# Antibody variants against a plant cystatin-domain protein

A surface made of a helix, a loop and neighboring β-strands poses a mixed chemical problem. Its nonpolar side chains are readily buried, but they lie among charged groups and exposed backbone, which need new partners when they lose contact with water. Here that surface belongs to a cystatin domain-containing protein from flowering plants (Mesangiospermae), and the binder is an antibody Fv with a heavy chain (HC) and a light chain (LC). All structures and binding effects described here are computed, not measured.

Target sequence: MLITLTTLITLLSILSTQSCGRVLVGGKMEISEVKTNMQVQELGKFSVEEYNKGIIMRLNGGDGEEELKFVEVMKAQYQVVAGLKYYLEISAMQNGIHKVFNSIVVVKPWLHSKNLLNFGPLSSNFE

Starting design: VH: QVELVQSGAEVKKPGESLKISCKGSGYTFTSYVIGWVRQAPGKGLEWMGEIYLGKSVIEYSPSFQGQVTISADKSISTAYLQWSSLKASDTAMYYCARRRGTYTPFQYWGQGTLVTVSS VL: DIALTQPASVSGSPGQSITISCTGTSSDDGLGNFVSWYQQHPGKAPKLMIYEVSNRPSGVSNRFSGSKSGNTASLTISGLQAEDEADYYCSSFDFNIRARVFGGGTKLTVL

Folding the sequences together gives this model.
Amino acid sequence: MLITLTTLITLLSILSTQSCGRVLVGGKMEISEVKTNMQVQELGKFSVEEYNKGIIMRLNGGDGEEELKFVEVMKAQYQVVAGLKYYLEISAMQNGIHKVFNSIVVVKPWLHSKNLLNFGPLSSNFE
Amino acid sequence: QVELVQSGAEVKKPGESLKISCKGSGYTFTSYVIGWVRQAPGKGLEWMGEIYLGKSVIEYSPSFQGQVTISADKSISTAYLQWSSLKASDTAMYYCARRRGTYTPFQYWGQGTLVTVSS
Amino acid sequence: DIALTQPASVSGSPGQSITISCTGTSSDDGLGNFVSWYQQHPGKAPKLMIYEVSNRPSGVSNRFSGSKSGNTASLTISGLQAEDEADYYCSSFDFNIRARVFGGGTKLTVL
């Protein structure tokens, strides 16, 4: 069965507003046409803004941790949980250098809430 | 060698003011964050708040907002935790601890300052 | 708001492995990747044992390891030794209230 993005978004919106149970809890779903998806781009911007609130600039030694300048979300996936859990690949500028970051954001529309769960450089953050 | 040396133990009465200190050495004081952590007798650790002098940013735990003042004097590499009016429930061990930049844990800890507030 | 729940106590015999859990209050939000673990001996300041879920600082024994699955982080101590007897605290950052949170602590007894 072929499901359009619009139909899927509508179904997810309905489930979210009804305190969605575990009926649609599954694997990650790719979001197509990410660059023109304003909702996803706003979540990417939110992720960068939340991360920037905790940036501590080093004044000595020249190793400044400058704030990120949001550019765009390049890839996005979502997962239906008790809400919508988004996995974003975000392009941002830092120290004049173009960098890519991962973020995880949970949205609970019935609470009007967005929570950043994780943010870090793409790949190898653990090594 | 990175060190955090705290002021000595305090015995106080309810209603009195108090300012305790945490002096850092062996690093560039303004390039790091100093946090304050409370531990009531026999209880766990509680983050109270922190200060970063590089951006003049002070953050408080919602549980301690308005109850304490965090400050620093960068000319002597010293952070402070201050009460205007102590309560018996402020009896605790108070630690200062240092963390590096964005979202890092506290790696270096002071020895603690025991504050006892009793009639 | 994230509250971190730990068991009040755990025990083990020398040479065994034990695991201490740290669970966030909302299973749907999950813990982030800024989870750390601290060891505290009586009368001493806490010592950082694990950061960012699973990393050990220099000077921490490889008998200590950390992991996370969903909303639960775990500290595992293998080859348990008497000097491991201490209190253990997990900690995380709550982006929503922008506060660091400690778990309630777990007393490890070595029998």

Residues are numbered sequentially along each chain, without an antibody numbering scheme.

In the starting model, HC Thr102 and Tyr103 meet the target helix around Tyr51 and Gly54. HC Val33 and Tyr52 rest against target Ile56 in the following loop. LC Arg98 pairs with target Glu50, while LC Asp28, Asn33 and Phe95 touch target Ala82, Asn118 and Leu116, respectively. Each mutant is made from, and compared with, the best design so far, called the baseline.

## 1. HC G101L

HC G101L, in CDR-H3, ranks lower than the starting design. Gly101 only grazes target Ile56 and Glu65, and with leucine there the complex cannot be modelled reliably. Glycine fits tight spaces and allows unusual backbone angles, so a large side chain may disturb this loop. The baseline is unchanged.

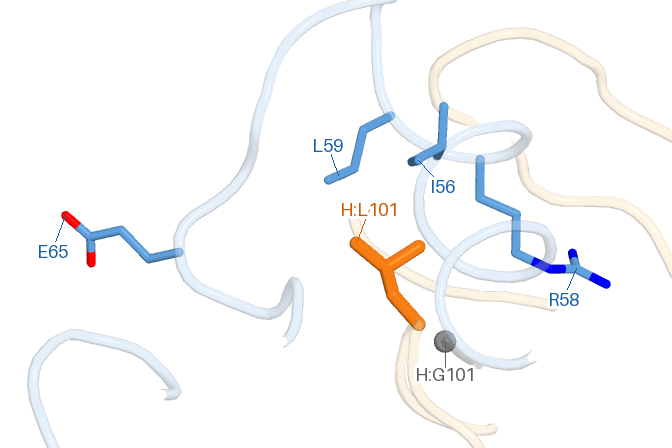
HC G101L is shown with the old residue in gray, the new side chain in orange, and target Ile56, Arg58, Leu59 and Glu65 in blue. Each close-up shows one of several predicted models, with close polar atoms joined by dashes; a bond that most other predictions lack is treated as absent in the text.

## 2. HC Y103M

HC Y103M is predicted to be severely damaging. In the baseline, this CDR-H3 tyrosine lies against target Tyr51 and Gly54 and hydrogen-bonds to the backbone of Glu50, Tyr51 and Gly54. The mutant has no dependable binding geometry. Methionine offers neither a flat ring nor a hydroxyl, which probably makes it a poor match for this part of the helix, and tyrosine stays.

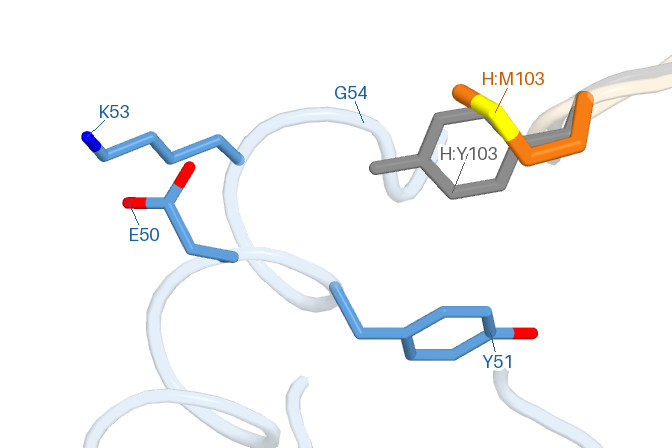
HC Y103M appears beside target Glu50, Tyr51, Lys53 and Gly54.

## 3. HC S31T

Computed binding goes down with HC S31T. Ser31, in CDR-H1, makes only glancing contact with target Asn60, and the mutant's placement is uncertain. Threonine keeps the hydroxyl and adds a methyl branch that might crowd the loop, but the contacts do not establish a cause. Serine is retained.

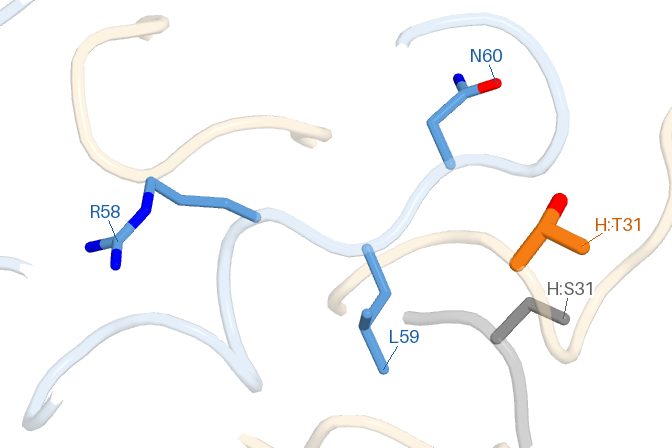
HC S31T is drawn with target Arg58, Leu59 and Asn60.

## 4. HC T30D

HC T30D is computed to be favorable. Thr30, also in CDR-H1, has no persistent target contact, and the aspartate merely brushes target Leu59. Elsewhere, HC Thr102 gains a hydrogen bond to the backbone of target Ile56. The new carboxylate forms no salt bridge, so the benefit may be indirect, perhaps through a small adjustment in how the heavy chain sits. T30D joins the baseline.

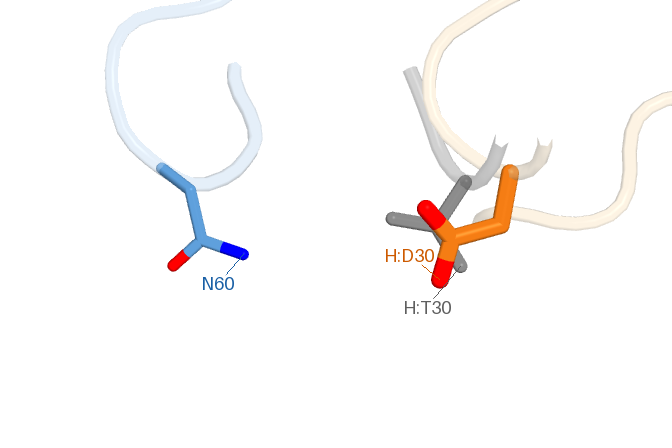
HC T30D is shown with target Asn60.

## 5. HC T102F

The modelled interface deteriorates sharply with HC T102F. Thr102, in CDR-H3, nestles against target Tyr51 and Ile55 while hydrogen-bonding to Glu65 and the Ile56 backbone. Phenylalanine yields no trustworthy arrangement of the complex. Its ring cannot make those hydrogen bonds and may be too large for the space, so the mutation is left behind.

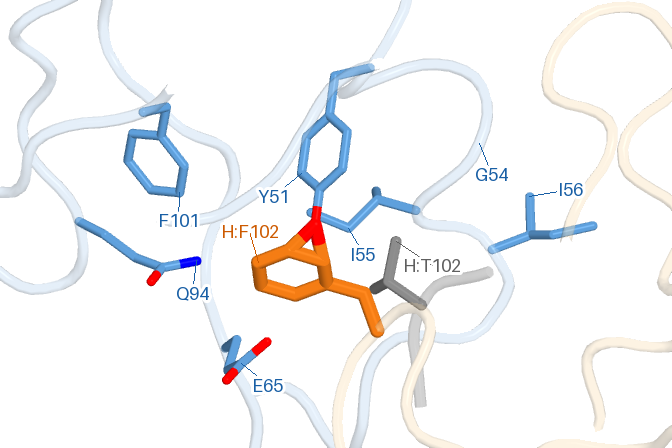
HC T102F appears among target Tyr51, Gly54, Ile55, Ile56, Glu65, Gln94 and Phe101.

## 6. HC T102E

HC T102E ranks far lower than the baseline. Threonine's contacts with target Tyr51, Ile55, Ile56 and Glu65 give way to a poorly defined complex. Glutamate is longer, cannot donate a hydrogen bond when ionized, and would bring negative charge near target Glu65. Polarity alone appears insufficient here, and Thr102 remains.

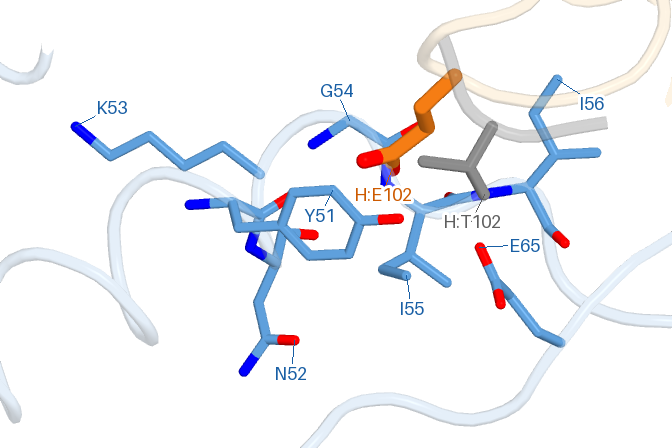
HC T102E is shown with the target stretch from Tyr51 to Ile56 and with target Glu65.

## 7. LC G32L

LC G32L, in CDR-L1, is computed to be strongly unfavorable. Gly32 has only a faint contact with target Asn118, and the leucine mutant cannot be placed with confidence. The added bulk may collide with the target strand or reshape the loop that carries LC Asn33. The baseline keeps glycine.

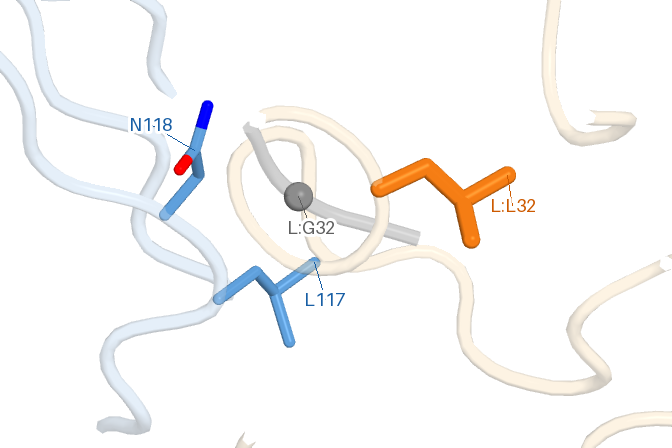
LC G32L is drawn beside target Leu117 and Asn118.

## 8. LC Y51L

With LC Y51L, computed binding goes down steeply. This framework tyrosine has no lasting contact with the target, yet its replacement leaves the docking unresolved. Direct contacts therefore do not explain the result. The ring may help support nearby binding loops, and it stays in place.

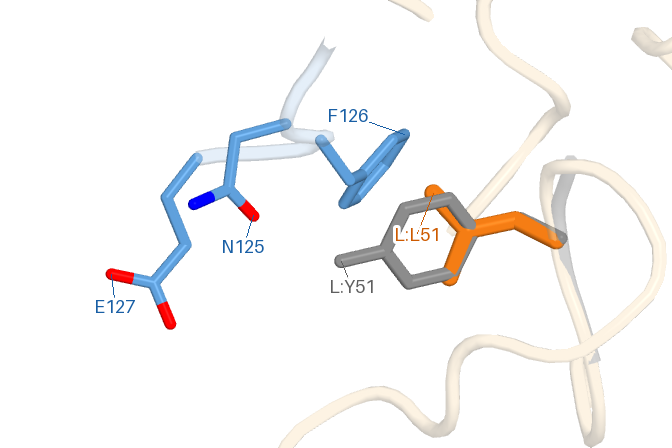
LC Y51L appears with target Asn125, Phe126 and Glu127.

## 9. HC Q107T

HC Q107T is predicted to be damaging. Neither residue at this CDR-H3 position touches the target consistently, but the binder shifts. HC Thr102 gains packing and a hydrogen bond to the backbone at target Gly54, and LC Asp29 gains a salt bridge with target Lys85. Meanwhile, HC Thr102 loses its packing against target Tyr51 and Ile55, and HC Arg100 loses a salt bridge with target Asp63. The new contacts apparently do not repay the losses, so Gln107 is kept.

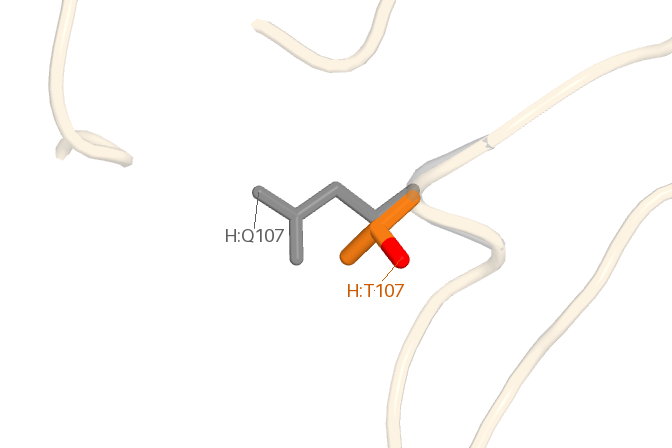
HC Q107T is shown with no target residue near enough to draw.

## 10. HC T102V

HC T102V is computed to be highly unfavorable and is not carried forward. No reliable complex emerges, although valine is nearly the same shape as threonine and could in principle cover target Tyr51 and Ile55. It has a methyl in place of the hydroxyl, which points to the hydrogen bonds with target Ile56 and Glu65 as the likely loss. Together with phenylalanine and glutamate, it suggests that this position needs a compact hydrogen-bond donor.

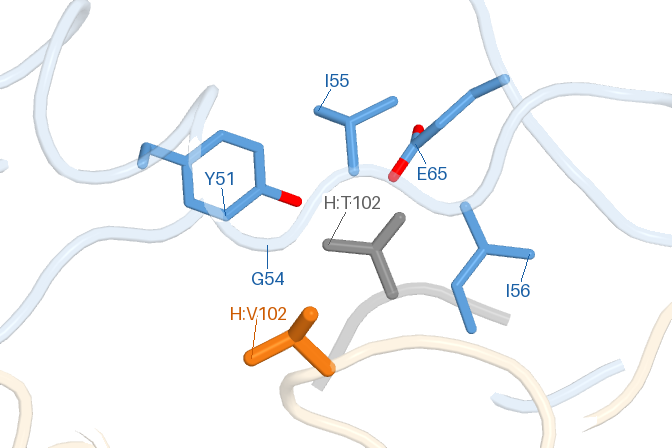
HC T102V is drawn with target Tyr51, Gly54, Ile55, Ile56 and Glu65.

## 11. HC G54Y

The mutant HC G54Y ranks much lower. This CDR-H2 glycine just reaches target Leu59, and tyrosine leaves the binding mode in doubt. A bulky ring could crowd the target loop or displace nearby HC Tyr52, which contacts target Ile56 and Met57. Glycine stays in the baseline.

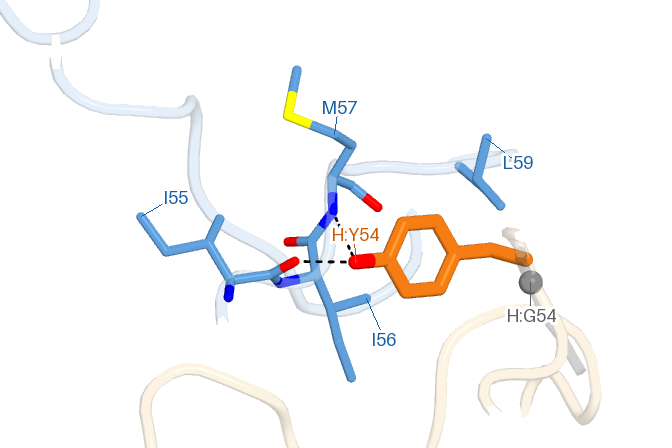
HC G54Y appears alongside target Ile55, Ile56, Met57 and Leu59.

## 12. LC R98Y

LC R98Y makes the modelled interface deteriorate greatly. Arg98, in CDR-L3, forms a salt bridge with target Glu50 and a hydrogen bond to its backbone. The tyrosine mutant has no well-supported position on the target. A rigid, neutral ring probably cannot reproduce the reach and hydrogen bonding of arginine's charged guanidinium group, and arginine is retained.

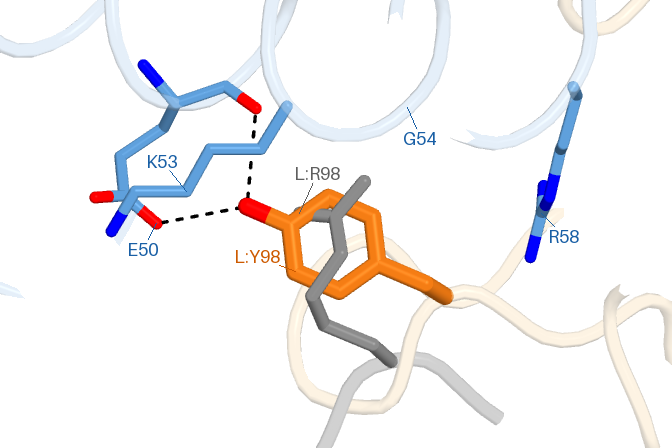
LC R98Y is shown with target Glu50, Lys53, Gly54 and Arg58.

## 13. HC Y103F

Computed binding goes far down with HC Y103F. Phenylalanine keeps the ring that covers target Tyr51 and Gly54 but lacks the hydroxyl that can bond to the helix backbone, and the complex becomes uncertain. Since methionine also fares badly, nonpolar contact seems inadequate here even when the aromatic shape is preserved. Tyr103 remains.

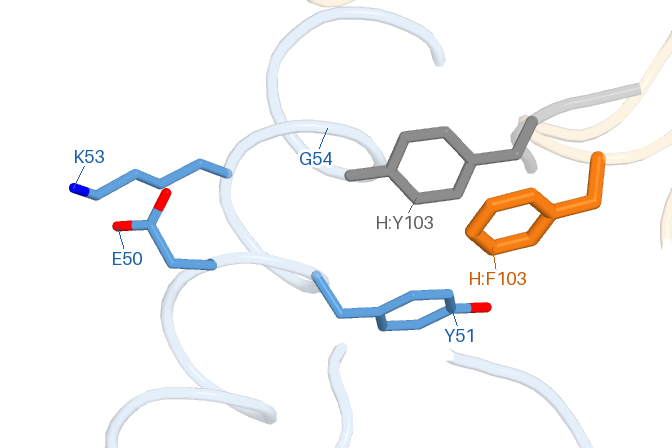
HC Y103F is drawn next to target Glu50, Tyr51, Lys53 and Gly54.

## 14. HC G101V

HC G101V is predicted to be very damaging. In the current baseline Gly101 only skims target Ile56, and valine gives no convincing bound structure. Valine branches next to the backbone and restricts its angles. Both this result and the leucine result fit a need for room or flexibility just before HC Thr102 and Tyr103, and glycine is kept.

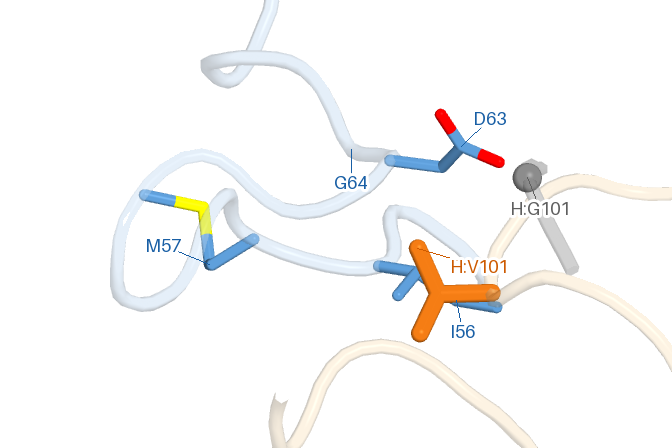
HC G101V appears with target Ile56, Met57, Asp63 and Gly64.

## 15. LC G30E

The modelled interface improves with LC G30E. Gly30, in CDR-L1, has no regular partner on the target. Glutamate forms a salt bridge with target Lys85, lies against Ile104, and hydrogen-bonds through its own backbone to Asn118. LC Asp28 also gains a salt bridge with target Lys108. Glutamate plausibly suits these strands because its methylene groups can cover nonpolar surface while its carboxylate reaches a lysine. G30E is carried forward with HC T30D.

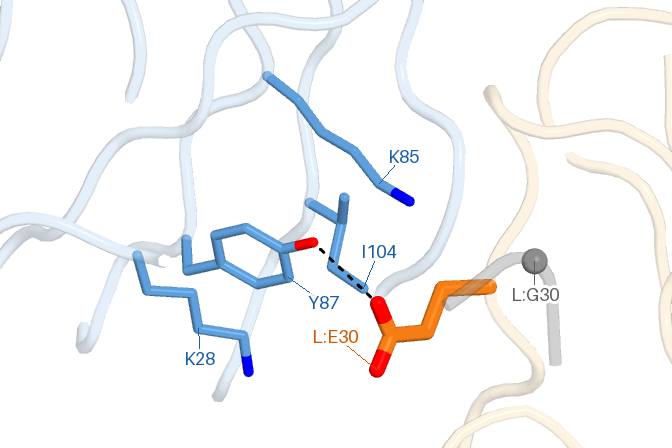
LC G30E is shown with target Lys28, Lys85, Tyr87 and Ile104.

## 16. LC R98Y

Made on the updated baseline, LC R98Y is again computed to be strongly unfavorable. Here Arg98 hydrogen-bonds to the backbone of target Glu50 without a steady salt bridge, and tyrosine once more leaves the complex ill defined. Arginine's value may therefore extend beyond charge pairing to its reach toward the helix backbone. The baseline does not change.

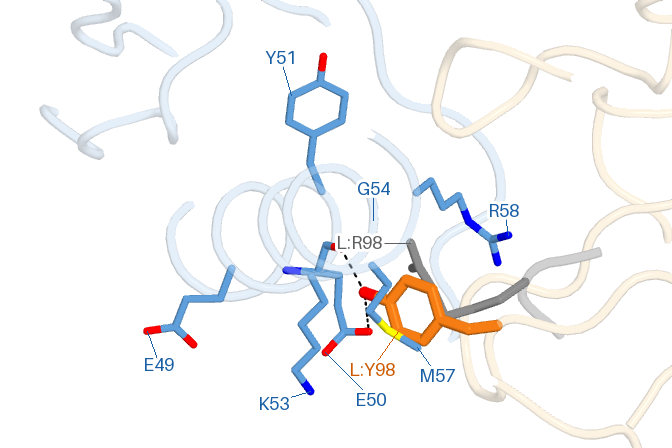
LC R98Y is drawn with target Glu49, Glu50, Tyr51, Lys53, Gly54, Met57 and Arg58.

## 17. LC N96S

LC N96S, in CDR-L3, is predicted to be advantageous. Asparagine and serine both rest against target Asn115 and make a backbone-to-backbone hydrogen bond with Leu116. Elsewhere, LC Arg98 gains packing against target Lys53, while HC Arg100 loses its salt bridge with target Asp63. The unchanged local contacts do not explain the gain, though a smaller side chain might let the loop settle more easily along the strand. N96S is kept.

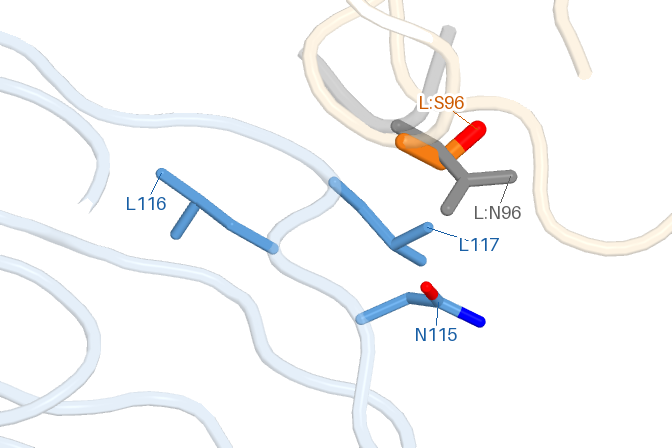
LC N96S appears beside target Asn115, Leu116 and Leu117.

## The resulting design

The best design overall combines HC T30D with LC G30E/N96S. It ranks far higher than the starting design, and its interface is predicted with moderate confidence.

Final design: VH: QVELVQSGAEVKKPGESLKISCKGSGYTFDSYVIGWVRQAPGKGLEWMGEIYLGKSVIEYSPSFQGQVTISADKSISTAYLQWSSLKASDTAMYYCARRRGTYTPFQYWGQGTLVTVSS VL: DIALTQPASVSGSPGQSITISCTGTSSDDELGNFVSWYQQHPGKAPKLMIYEVSNRPSGVSNRFSGSKSGNTASLTISGLQAEDEADYYCSSFDFSIRARVFGGGTKLTVL

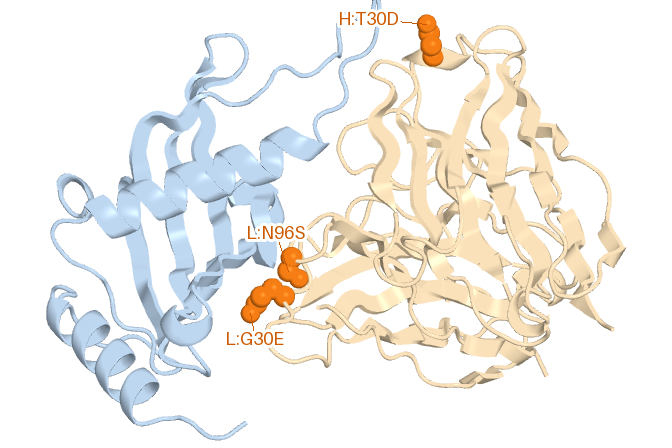
The whole final complex shows the target in pale blue, the binder in pale orange, and the side chains changed by HC T30D and LC G30E/N96S as orange spheres.

## What this target wants from a binder

At the helix and its adjoining loop, the predictions favor side chains that combine close packing with hydrogen bonds to the target backbone. HC Tyr103 does this at target Tyr51 and Gly54, and HC Thr102 covers target Ile55 while bonding to Ile56 and Glu65. Both appear to need their hydroxyls. LC Arg98 supplies a long hydrogen-bond donor at target Glu50 and lies against Lys53. HC Val33 and Tyr52 cover target Ile56, although no mutant tests them.

Along the strands, the predictions favor an acidic CDR-L1, with LC Glu30 pairing with target Lys85 and LC Asp28 with target Lys108. The ring of LC Phe95, also untested, contacts target Tyr51 and Leu116 through Asn118. Beside it, a small serine is preferred to asparagine at LC position 96, where the backbone pairs with target Leu116. At the edge of the interface, aspartate is preferred to threonine at HC position 30.

The predictions disfavor adding bulk at HC Gly54, HC Gly101 or LC Gly32, removing the hydroxyls of HC Thr102 or Tyr103, and exchanging LC Arg98 for tyrosine. They also favor keeping HC Ser31, HC Gln107 and LC Tyr51 over the replacements tried, even though these residues have little or no direct contact with the target.